Design review of a minibinder against UPF0102 protein LEUCIP111803_00473

The binder covers a surface of UPF0102 protein LEUCIP111803_00473 formed by a strand near the C-terminus and the helices and loops beside it. The strand offers backbone hydrogen bonds, and next to it lies a patch of leucine, isoleucine and histidine side chains with charged residues around the rim. The structures and the binding outcomes described here are computational predictions and have not been measured experimentally.

Target sequence: MNRTASPDRAPDPHRIDSARRQGPGHNRALGARGEALAAEYLEGIGYHLLARNWRSGRAGELDLIARDGDEIVAIEVKTRSGLQAGHPLEAITLAKARRLRRLLLDWAHAHHERGAALRIDAIGILLRPDRAPDIHHLQGIS

Starting binder, 87 residues: MSAVEEVVRRVVERLGSLGLRFTESDARTLRRMLEERGLEEVLEILRRWRREKKRFPRARIRVNSIPLPLRAIEAIIEILEEVLRSQ

A model of the two together, with the target as the first chain:
């Protein structure tokens, strides 16, 4: 005697549609676009990208890692599209910059770059519907 | 003269009197920013740069290639505020 199979409820397309508001999916798309713009900008000024979205286990993640001459640089990228949200780099604190430097040291040790000079940069990107993206680069926040 | 040219002239004079470096290339960049964005938007940009320089004193601002120490940023802010008040 077979038991009646449990019905797997098919995904409700209506519930999927109702999650379409500006929220996590919009922010992820903004972040991905911002990182692509930052990478393109950095290559255009002579950086050589080494890694994207590198994770140090559970300790954290570095958005971009690049070489600039003799320096290895982690670049934190902040992207906004809101005119009311303030500018992108206002969210970056000294505490965050110090954490990013710790993560970059971990990367350098794991990749046989222990003697390299290390630097942290920040790039803020403001996406405006009526203008080209505004790219702001703080070189050497740590 | 235009408000843009008045700001640029005063910035050159003020930074020179303070002994701060401000080249012809820097002046052209400032003029272009003022022409493209207007005085009010450039003032808000400089206020943001002032906050950033205070938070990260050793950082260099790379966009538009004006390498401004904090004192220069503050002087330009003052000039923009004065010119805007006189309009």
């Amino acid at each position: 005697m077979n038991r009646t199979a449990s019905p797997d409820r098919a995904p409700d397309p209506h519930r999927i549609d109702s999650a379409r508001r500006q929220g996590p999916g919009h922010n992820r798309a903004l972040g991905a676009r911002g990182e692509a713009l930052a990478a393109e900008y950095l290559e255009g000024i002579g950086y050589h990208l080494l890694a994207r979205n590198w994770r140090s286990g559970r300790a954290g993640e570095l958005d971009l890692i690049a070489r600039d001459g003799d320096e290895i640089v982690a670049i934190e990228v902040k992207t906004r599209s809101g005119l009311q949200a303030g500018h992108p780099l206002e969210a970056i604190t000294l505490a965050k910059a110090r954490r990013l430097r710790r993560l970059l040291l971990d990367w350098a040790h794991a990749h046989h770059e222990r003697g390299a000079a290390l630097r942290i940069d920040a790039i803020g990107i403001l996406l405006r519907p009526d203008r080209a993206p505004d790219i702001h680069h703080l070189q050497g926040i740590s | 003269m235009s408000a843009v040219e008045e700001v640029v002239r005063r910035v050159v004079e003020r930074l020179g009197s303070l002994g701060l470096r401000f080249t012809e290339s820097d002046a052209r960049t400032l003029r272009r920013m003022l022409e493209e964005r207007g005085l009010e938007e450039v003032l808000e940009i400089l206020r943001r740069w002032r906050r950033e320089k205070k938070r990260f004193p050793r950082a260099r601002i790379r966009v538009n290639s004006i390498p401004l120490p904090l004192r220069a940023i503050e002087a330009i802010i003052e000039i923009l505020e004065e010119v805007l008040r006189s309009q």

The binder's first strand pairs with the target's, Arg60 bonding to target Gln139 and Arg62 to target His137. Its third helix lies across target His87, Glu90, His136 and Leu138, and the following loop sets Phe56 against target Ile92, Thr93, Leu94 and Ile141. Each trial mutates the parent, meaning the best design so far, and is compared with it. Residues numbered 83 or higher below are the target's, and the rest are the binder's unless stated otherwise.

In trial 1, with histidine in place of Phe56 and methionine in place of Ile61, the modeled complex seems just as tightly bound. His56 keeps Ile141 and reaches Leu138, but gives up the phenyl ring's contacts with Ile92, Thr93 and Leu94. On the strand, Met61 holds Leu138 and loses His136. The binder shifts, shedding some polar contacts while Trp49 settles against Leu89 and Leu138, so gains and losses may cancel. The parent stays.

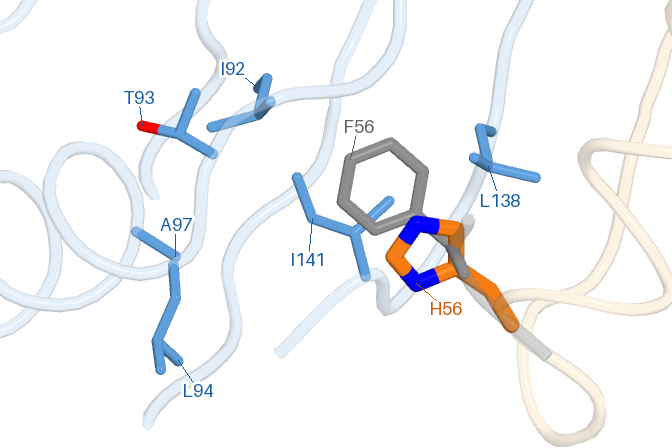
Histidine (orange) in place of Phe56 (gray), with target residues in blue, including Ile92, Leu94, Leu138 and Ile141. In every panel, a dashed line is a polar contact in that particular model; a bond that most other predictions lack is treated as absent in the text.

If the binder takes on phenylalanine in place of Arg55 and leucine in place of Arg58, as in trial 2, its engagement with the target is predicted to be severely impaired. Arg55, at the end of the third helix, hydrogen-bonds to the backbone of Glu90 and Ile92, while loop residue Arg58 only grazes Gln139 and Gly140. The variant cannot be placed reliably on the target and is dropped. A phenyl ring cannot supply Arg55's bonds, which is a plausible cause, although neither mutation is tested alone.

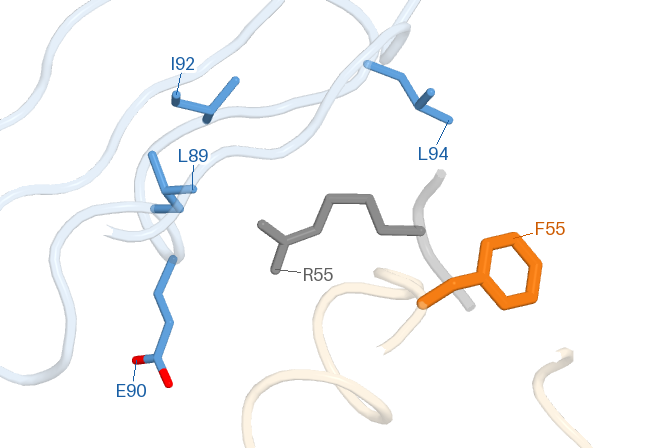
Phenylalanine in place of Arg55, overlaid on the parent's pose near target Leu89, Glu90, Ile92 and Leu94.

For trial 3, asparagine in place of Ile61, predicted affinity shows no real departure from the parent. Isoleucine rests on His136 and Leu138, whereas the polar asparagine only brushes His137 and Leu138. Trp49 also loses His136, and Arg55 gains a salt bridge to Glu90. Nonpolar packing at this strand position appears dispensable, but the mutation is not kept.

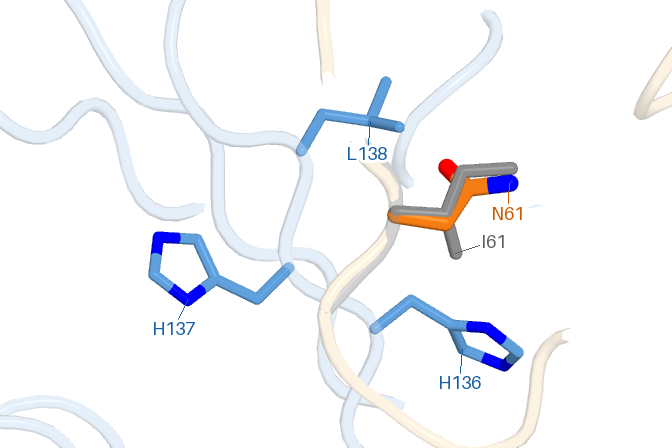
Asparagine in place of Ile61, beside target His136, His137 and Leu138.

Trial 4 examines alanine in place of Arg48, and the result is a gain in predicted binding. The arginine, on the third helix, lies against His87 and hydrogen-bonds to it; alanine keeps the contact without the bond. The binder shifts, bringing Glu36 to Arg131 and Trp49 to His87, while Glu52 loses its bond to His136 and Phe56 leaves Ile92 and Thr93. A small side chain may let the helix seat more comfortably. This variant becomes the parent.

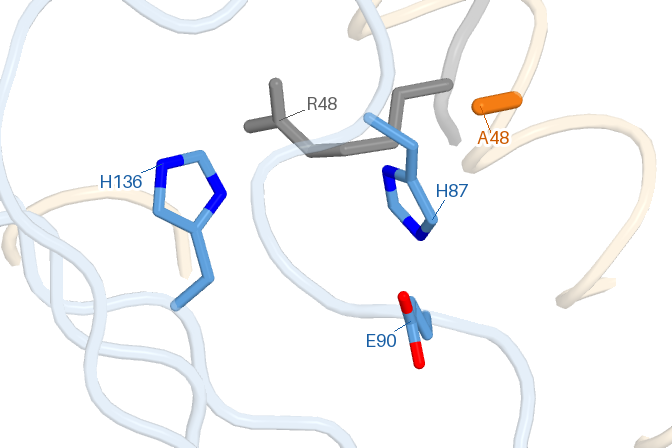
Alanine in place of Arg48, near target His87, Glu90 and His136.

With tryptophan in place of Arg55 and leucine in place of Ala59, the modeled complex of trial 5 seems far more loosely bound. In this parent, Arg55 only skims Ile92, Thr93 and Leu94, and loop residue Ala59 touches Leu138. No dependable binding arrangement emerges for the variant, and it is discarded. An aromatic ring at position 55 again accompanies a large predicted loss, but lost hydrogen bonds cannot explain this one, so shape or charge may matter too.

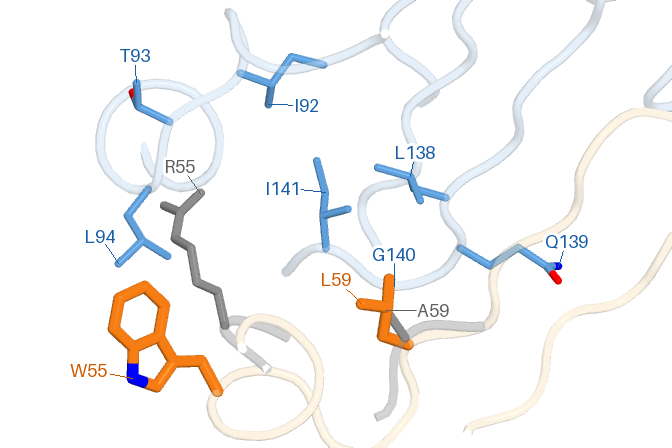
Tryptophan in place of Arg55 and leucine in place of Ala59, with target Ile92, Leu94, Leu138 and Ile141.

If the binder takes on valine in place of Glu52 and phenylalanine in place of Arg62, as in trial 6, its engagement is expected to be greatly enhanced. Glu52 hardly reaches His87, whereas valine packs from the helix against Glu90 and Leu138. Phe62 keeps the backbone bond to His137 and adds packing on His137 and Gln139. Glu41 and Ile45 also meet Leu83, and Arg55 regains its bond to the Glu90 backbone. Replacing a poorly paired carboxylate near acidic Glu90 and nonpolar Leu138 plausibly helps, though the gain belongs to the pair. Both mutations are carried forward.

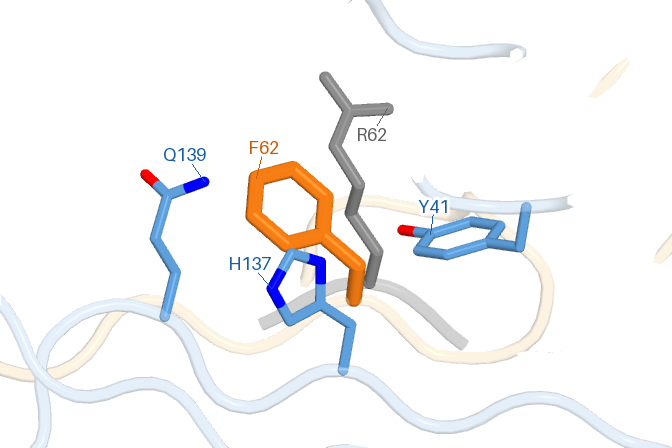
Phenylalanine in place of Arg62, with target Tyr41, His137 and Gln139.

For trial 7, isoleucine in place of Trp49, predicted affinity improves on the parent. The tryptophan, midway along the third helix, hydrogen-bonds to His87 and His136 and packs against both, as well as Leu89 and Leu138. Isoleucine touches only His136, so the local contacts do not explain the gain. The smaller residue may ease the fit elsewhere: Arg37 on the second helix now bonds to the Ala132 backbone and lies against Asp134, and Glu41 forms a salt bridge with Arg128. Ile49 joins the parent.

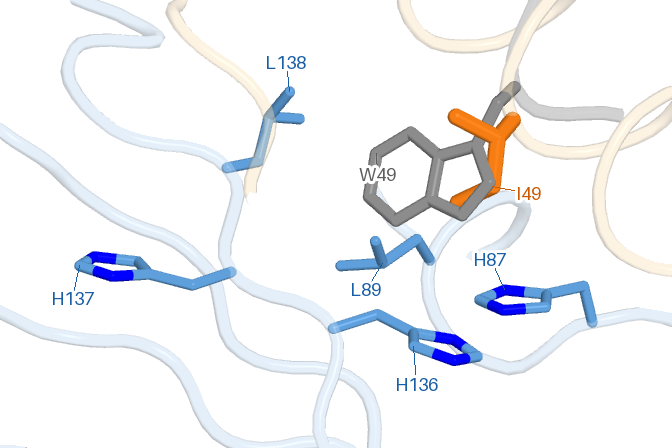
Isoleucine in place of Trp49, among target His87, Leu89, His136 and Leu138.

Trial 8 tests tyrosine in place of Ser65, and predicted binding is on a par with the parent. The serine, in the loop after the strand, scarcely meets the target's Tyr41 and Ile135. The larger ring reaches the target's Tyr41 and Ile45, while binder Phe56 slips off Leu138. Extra contact at this edge seems to add little, and serine stays.

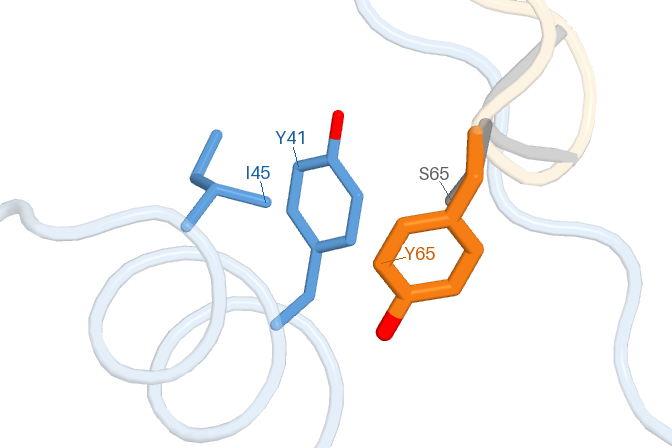
Tyrosine in place of Ser65, with the target's Tyr41 and Ile45.

In trial 9, with arginine in place of Asn64, the modeled complex seems about as tightly bound. Both loop residues pair with the backbone of Ile135, and arginine turns a hydrogen bond to Asp134 into a salt bridge. However, Arg37 loses its bond to Ala132 and sits near the like-charged Arg131, which may offset any benefit. Asn64 is retained.

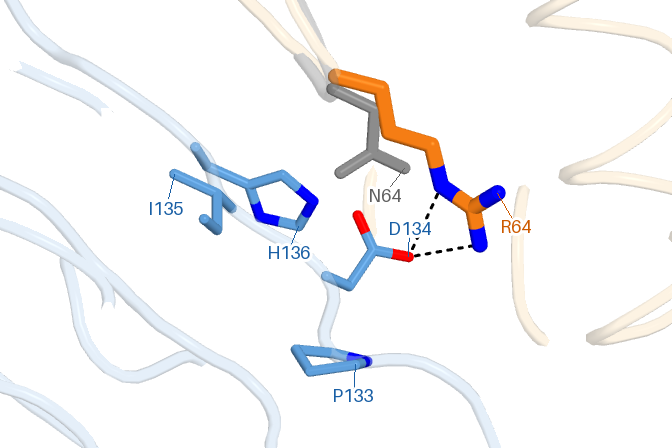
Arginine in place of Asn64, along target Pro133, Asp134, Ile135 and His136.

Given lysine in place of both Arg51 and Phe56 in trial 10, the binder's engagement is predicted to be preserved. Lys51 maintains the helix's salt bridge to Glu90. Lys56 loses the ring's packing on Ile92 and Leu94, but bonds to the Ile92 backbone and still lies against Leu138 and Ile141. Its long hydrocarbon stem probably stands in for part of the ring. Neither mutation is kept.

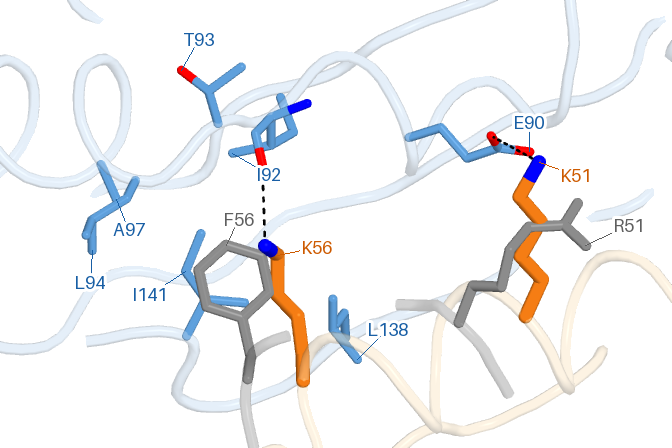
Lysines in place of Arg51 and Phe56, with target Glu90, Ile92, Leu138 and Ile141.

For trial 11, tryptophan in place of Phe56, computed affinity stays level with the parent. The larger ring keeps phenylalanine's partners and extends to Thr93 and Ala97. Farther away, Glu41 and Ile45 lose Leu83, so broader coverage at one end of the helix may cost contact at the other. The parent is unchanged.

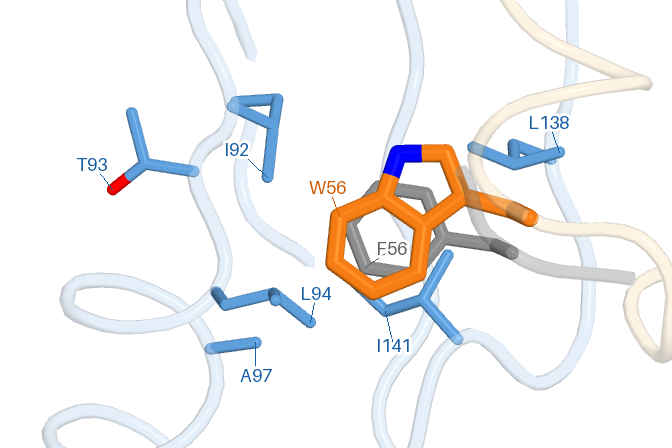
Tryptophan in place of Phe56, with target Ile92, Thr93, Leu94, Ala97, Leu138 and Ile141.

Trial 12 examines threonine in place of Ala59, and the result is parity in predicted binding. Threonine stays on Leu138 and trades alanine's contact with Ile141 for a hydrogen bond to the Gln139 backbone. This loop position evidently accommodates a small polar group, without clear benefit. Alanine remains.

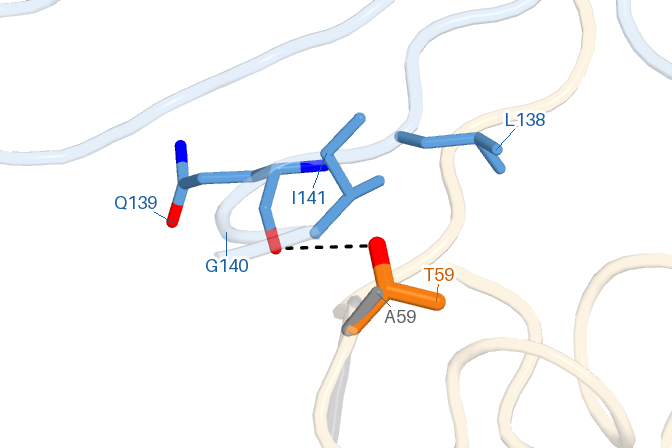
Threonine in place of Ala59, beside target Leu138, Gln139, Gly140 and Ile141.

With glutamate in place of Arg51 and aspartate in place of Asn64, the modeled complex of trial 13 seems bound about as tightly as before. Glu51 loses the salt bridge to Glu90 and finds no lasting partner. Asp64 sits near the like-charged Asp134 but keeps its bonds to the Ile135 backbone. Both changes look unfavorable electrostatically, so the result suggests that charge matters little at these positions. Neither is adopted.

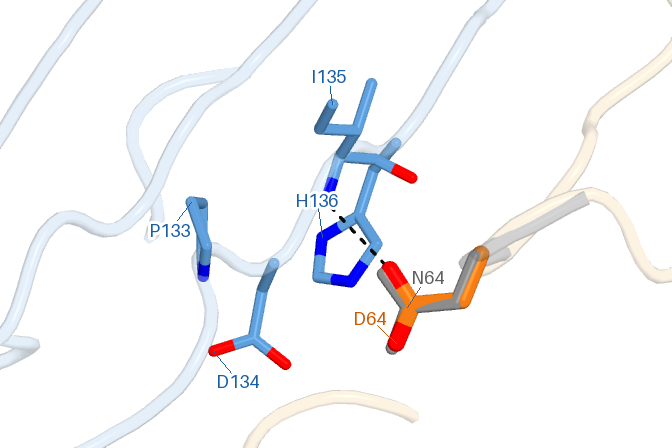
Aspartate in place of Asn64, with target Pro133, Asp134, Ile135 and His136.

If the binder takes on leucine in place of Ile45, as in trial 14, its engagement is expected to hold. Isoleucine reaches from the third helix to Leu83, Leu126 and His136, while the differently branched leucine keeps only Leu83. Ile49 picks up His87, perhaps compensating. The parent stays.

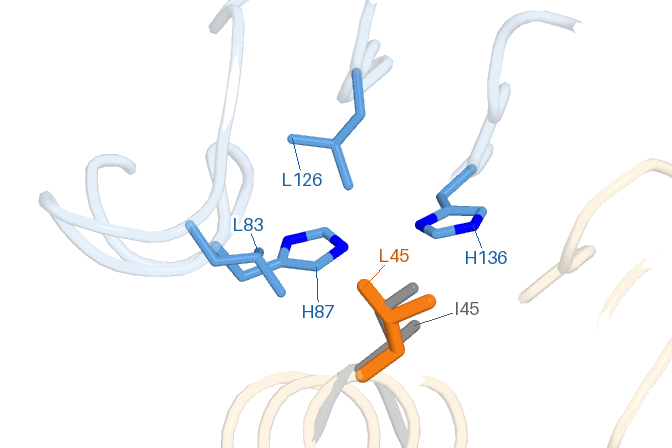
Leucine in place of binder Ile45, near target Leu83, His87, Leu126 and His136.

For trial 15, tryptophan in place of Glu44, predicted affinity is essentially that of the parent. Glutamate touches only Leu83, whereas the indole spreads along the target loop to Gly86 and His87 as well. Neighboring Ile45 loses Leu83, so the ring may largely redistribute the helix's packing. Glu44 is retained.

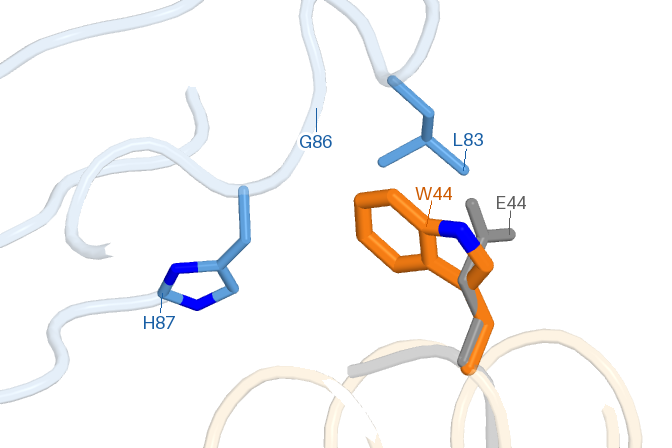
Tryptophan in place of Glu44, with target Leu83, Gly86 and His87.

Trial 16 tests valine in place of Ile61 and arginine in place of Phe62, and computed binding roughly matches the parent. Valine still touches Leu138. Arginine preserves the backbone bond to His137 but loses the ring's packing on His137 and Gln139. This hints that Val52 matters more than Phe62 in trial 6, although the surrounding sequence now differs. Neither mutation is carried forward.

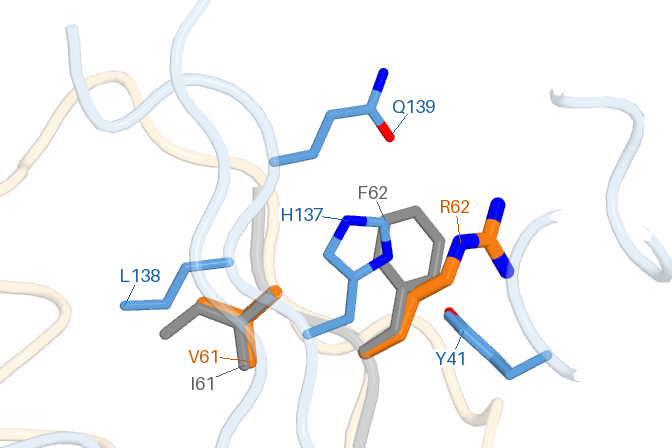
Valine in place of Ile61 and arginine in place of Phe62, with target Tyr41, His137, Leu138 and Gln139.

In trial 17, with tyrosine in place of Phe56, the modeled complex seems just as tightly bound. The ring stays against Leu94, Leu138 and Ile141, and packing on Ile92 gives way to hydrogen bonds with the backbone of Ile92 and Thr93. These may only repay the cost of taking the hydroxyl out of water. Phenylalanine stays.

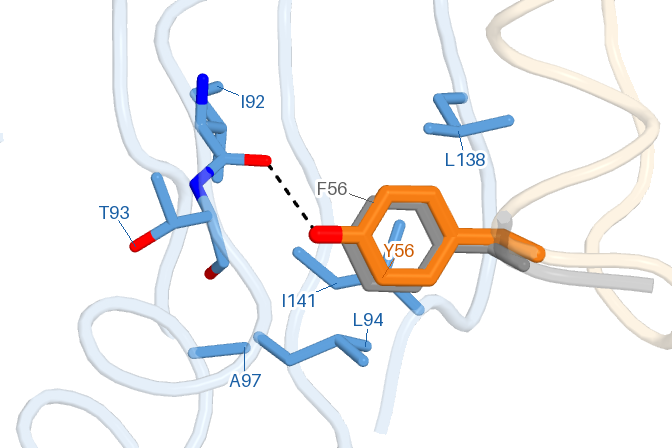
Tyrosine in place of Phe56, among target Ile92, Thr93, Leu94, Leu138 and Ile141.

Given threonine in place of Ile45 and tyrosine in place of Phe62 in trial 18, engagement is predicted to be preserved. The smaller, polar threonine gives up isoleucine's packing and only grazes Leu83, His87 and His136. Tyrosine reproduces phenylalanine's contacts with His137 and Gln139. As in trial 14, close packing at position 45 appears optional. The parent is unchanged.

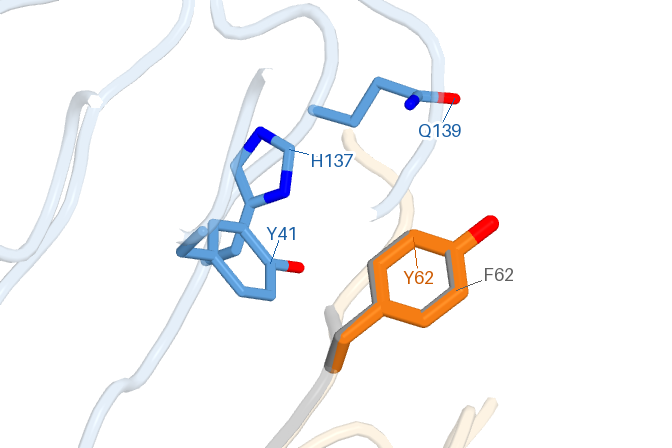
Tyrosine in place of Phe62, with target Tyr41, His137 and Gln139.

For trial 19, isoleucine in place of Ala59, computed affinity shows no clear departure from the parent. Isoleucine adds Gln139 to alanine's contacts with Leu138 and Ile141, but Val52 and Phe56 lose Leu138, as though these side chains compete for it. The mutation is not kept. Tolerance of bulk here points toward position 55 as the likelier source of the predicted loss in trial 5.

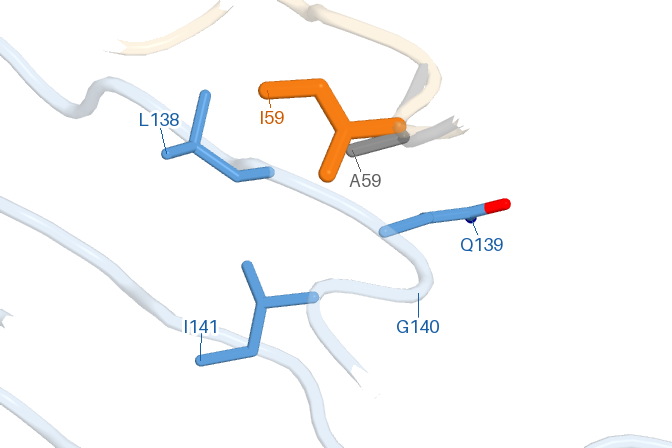
Isoleucine in place of Ala59, beside target Leu138, Gln139, Gly140 and Ile141.

The best design overall is that of trial 7, which carries Ala48, Ile49, Val52 and Phe62. It is predicted to bind far better than the starting binder, and its interface is modeled with confidence.

Final sequence: MSAVEEVVRRVVERLGSLGLRFTESDARTLRRMLEERGLEEVLEILRAIRRVKKRFPRARIFVNSIPLPLRAIEAIIEILEEVLRSQ

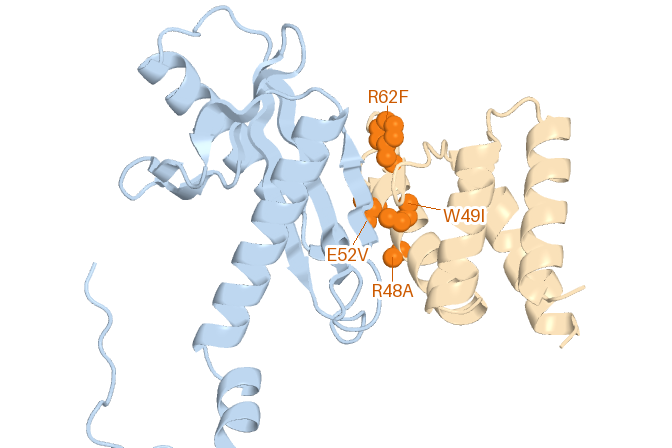
The final complex, with the target in pale blue, the binder in pale orange and side chains that differ from the start as orange spheres.

The predictions favor a binder that pairs its backbone at positions 60, 62 and 64 with target Gln139, His137 and Ile135, and turns a compact, nonpolar helix face toward His87, Leu89, Glu90, His136 and Leu138. On that face they prefer alanine to arginine at 48 and isoleucine to tryptophan at 49, each on its own evidence. Valine at 52 is favored together with phenylalanine at 62, though that ring appears replaceable. Position 56 accepts several rings or lysine, all of which touch Leu138 and Ile141.

The predictions also favor keeping arginine at 55, where it can bond to the backbone of Glu90 and Ile92. Aromatic residues there are best avoided, since both large predicted losses include one, albeit alongside a second mutation. Positions 44, 45, 51, 59, 61, 64 and 65 tolerate change, but added bulk or altered charge there brings no predicted gain.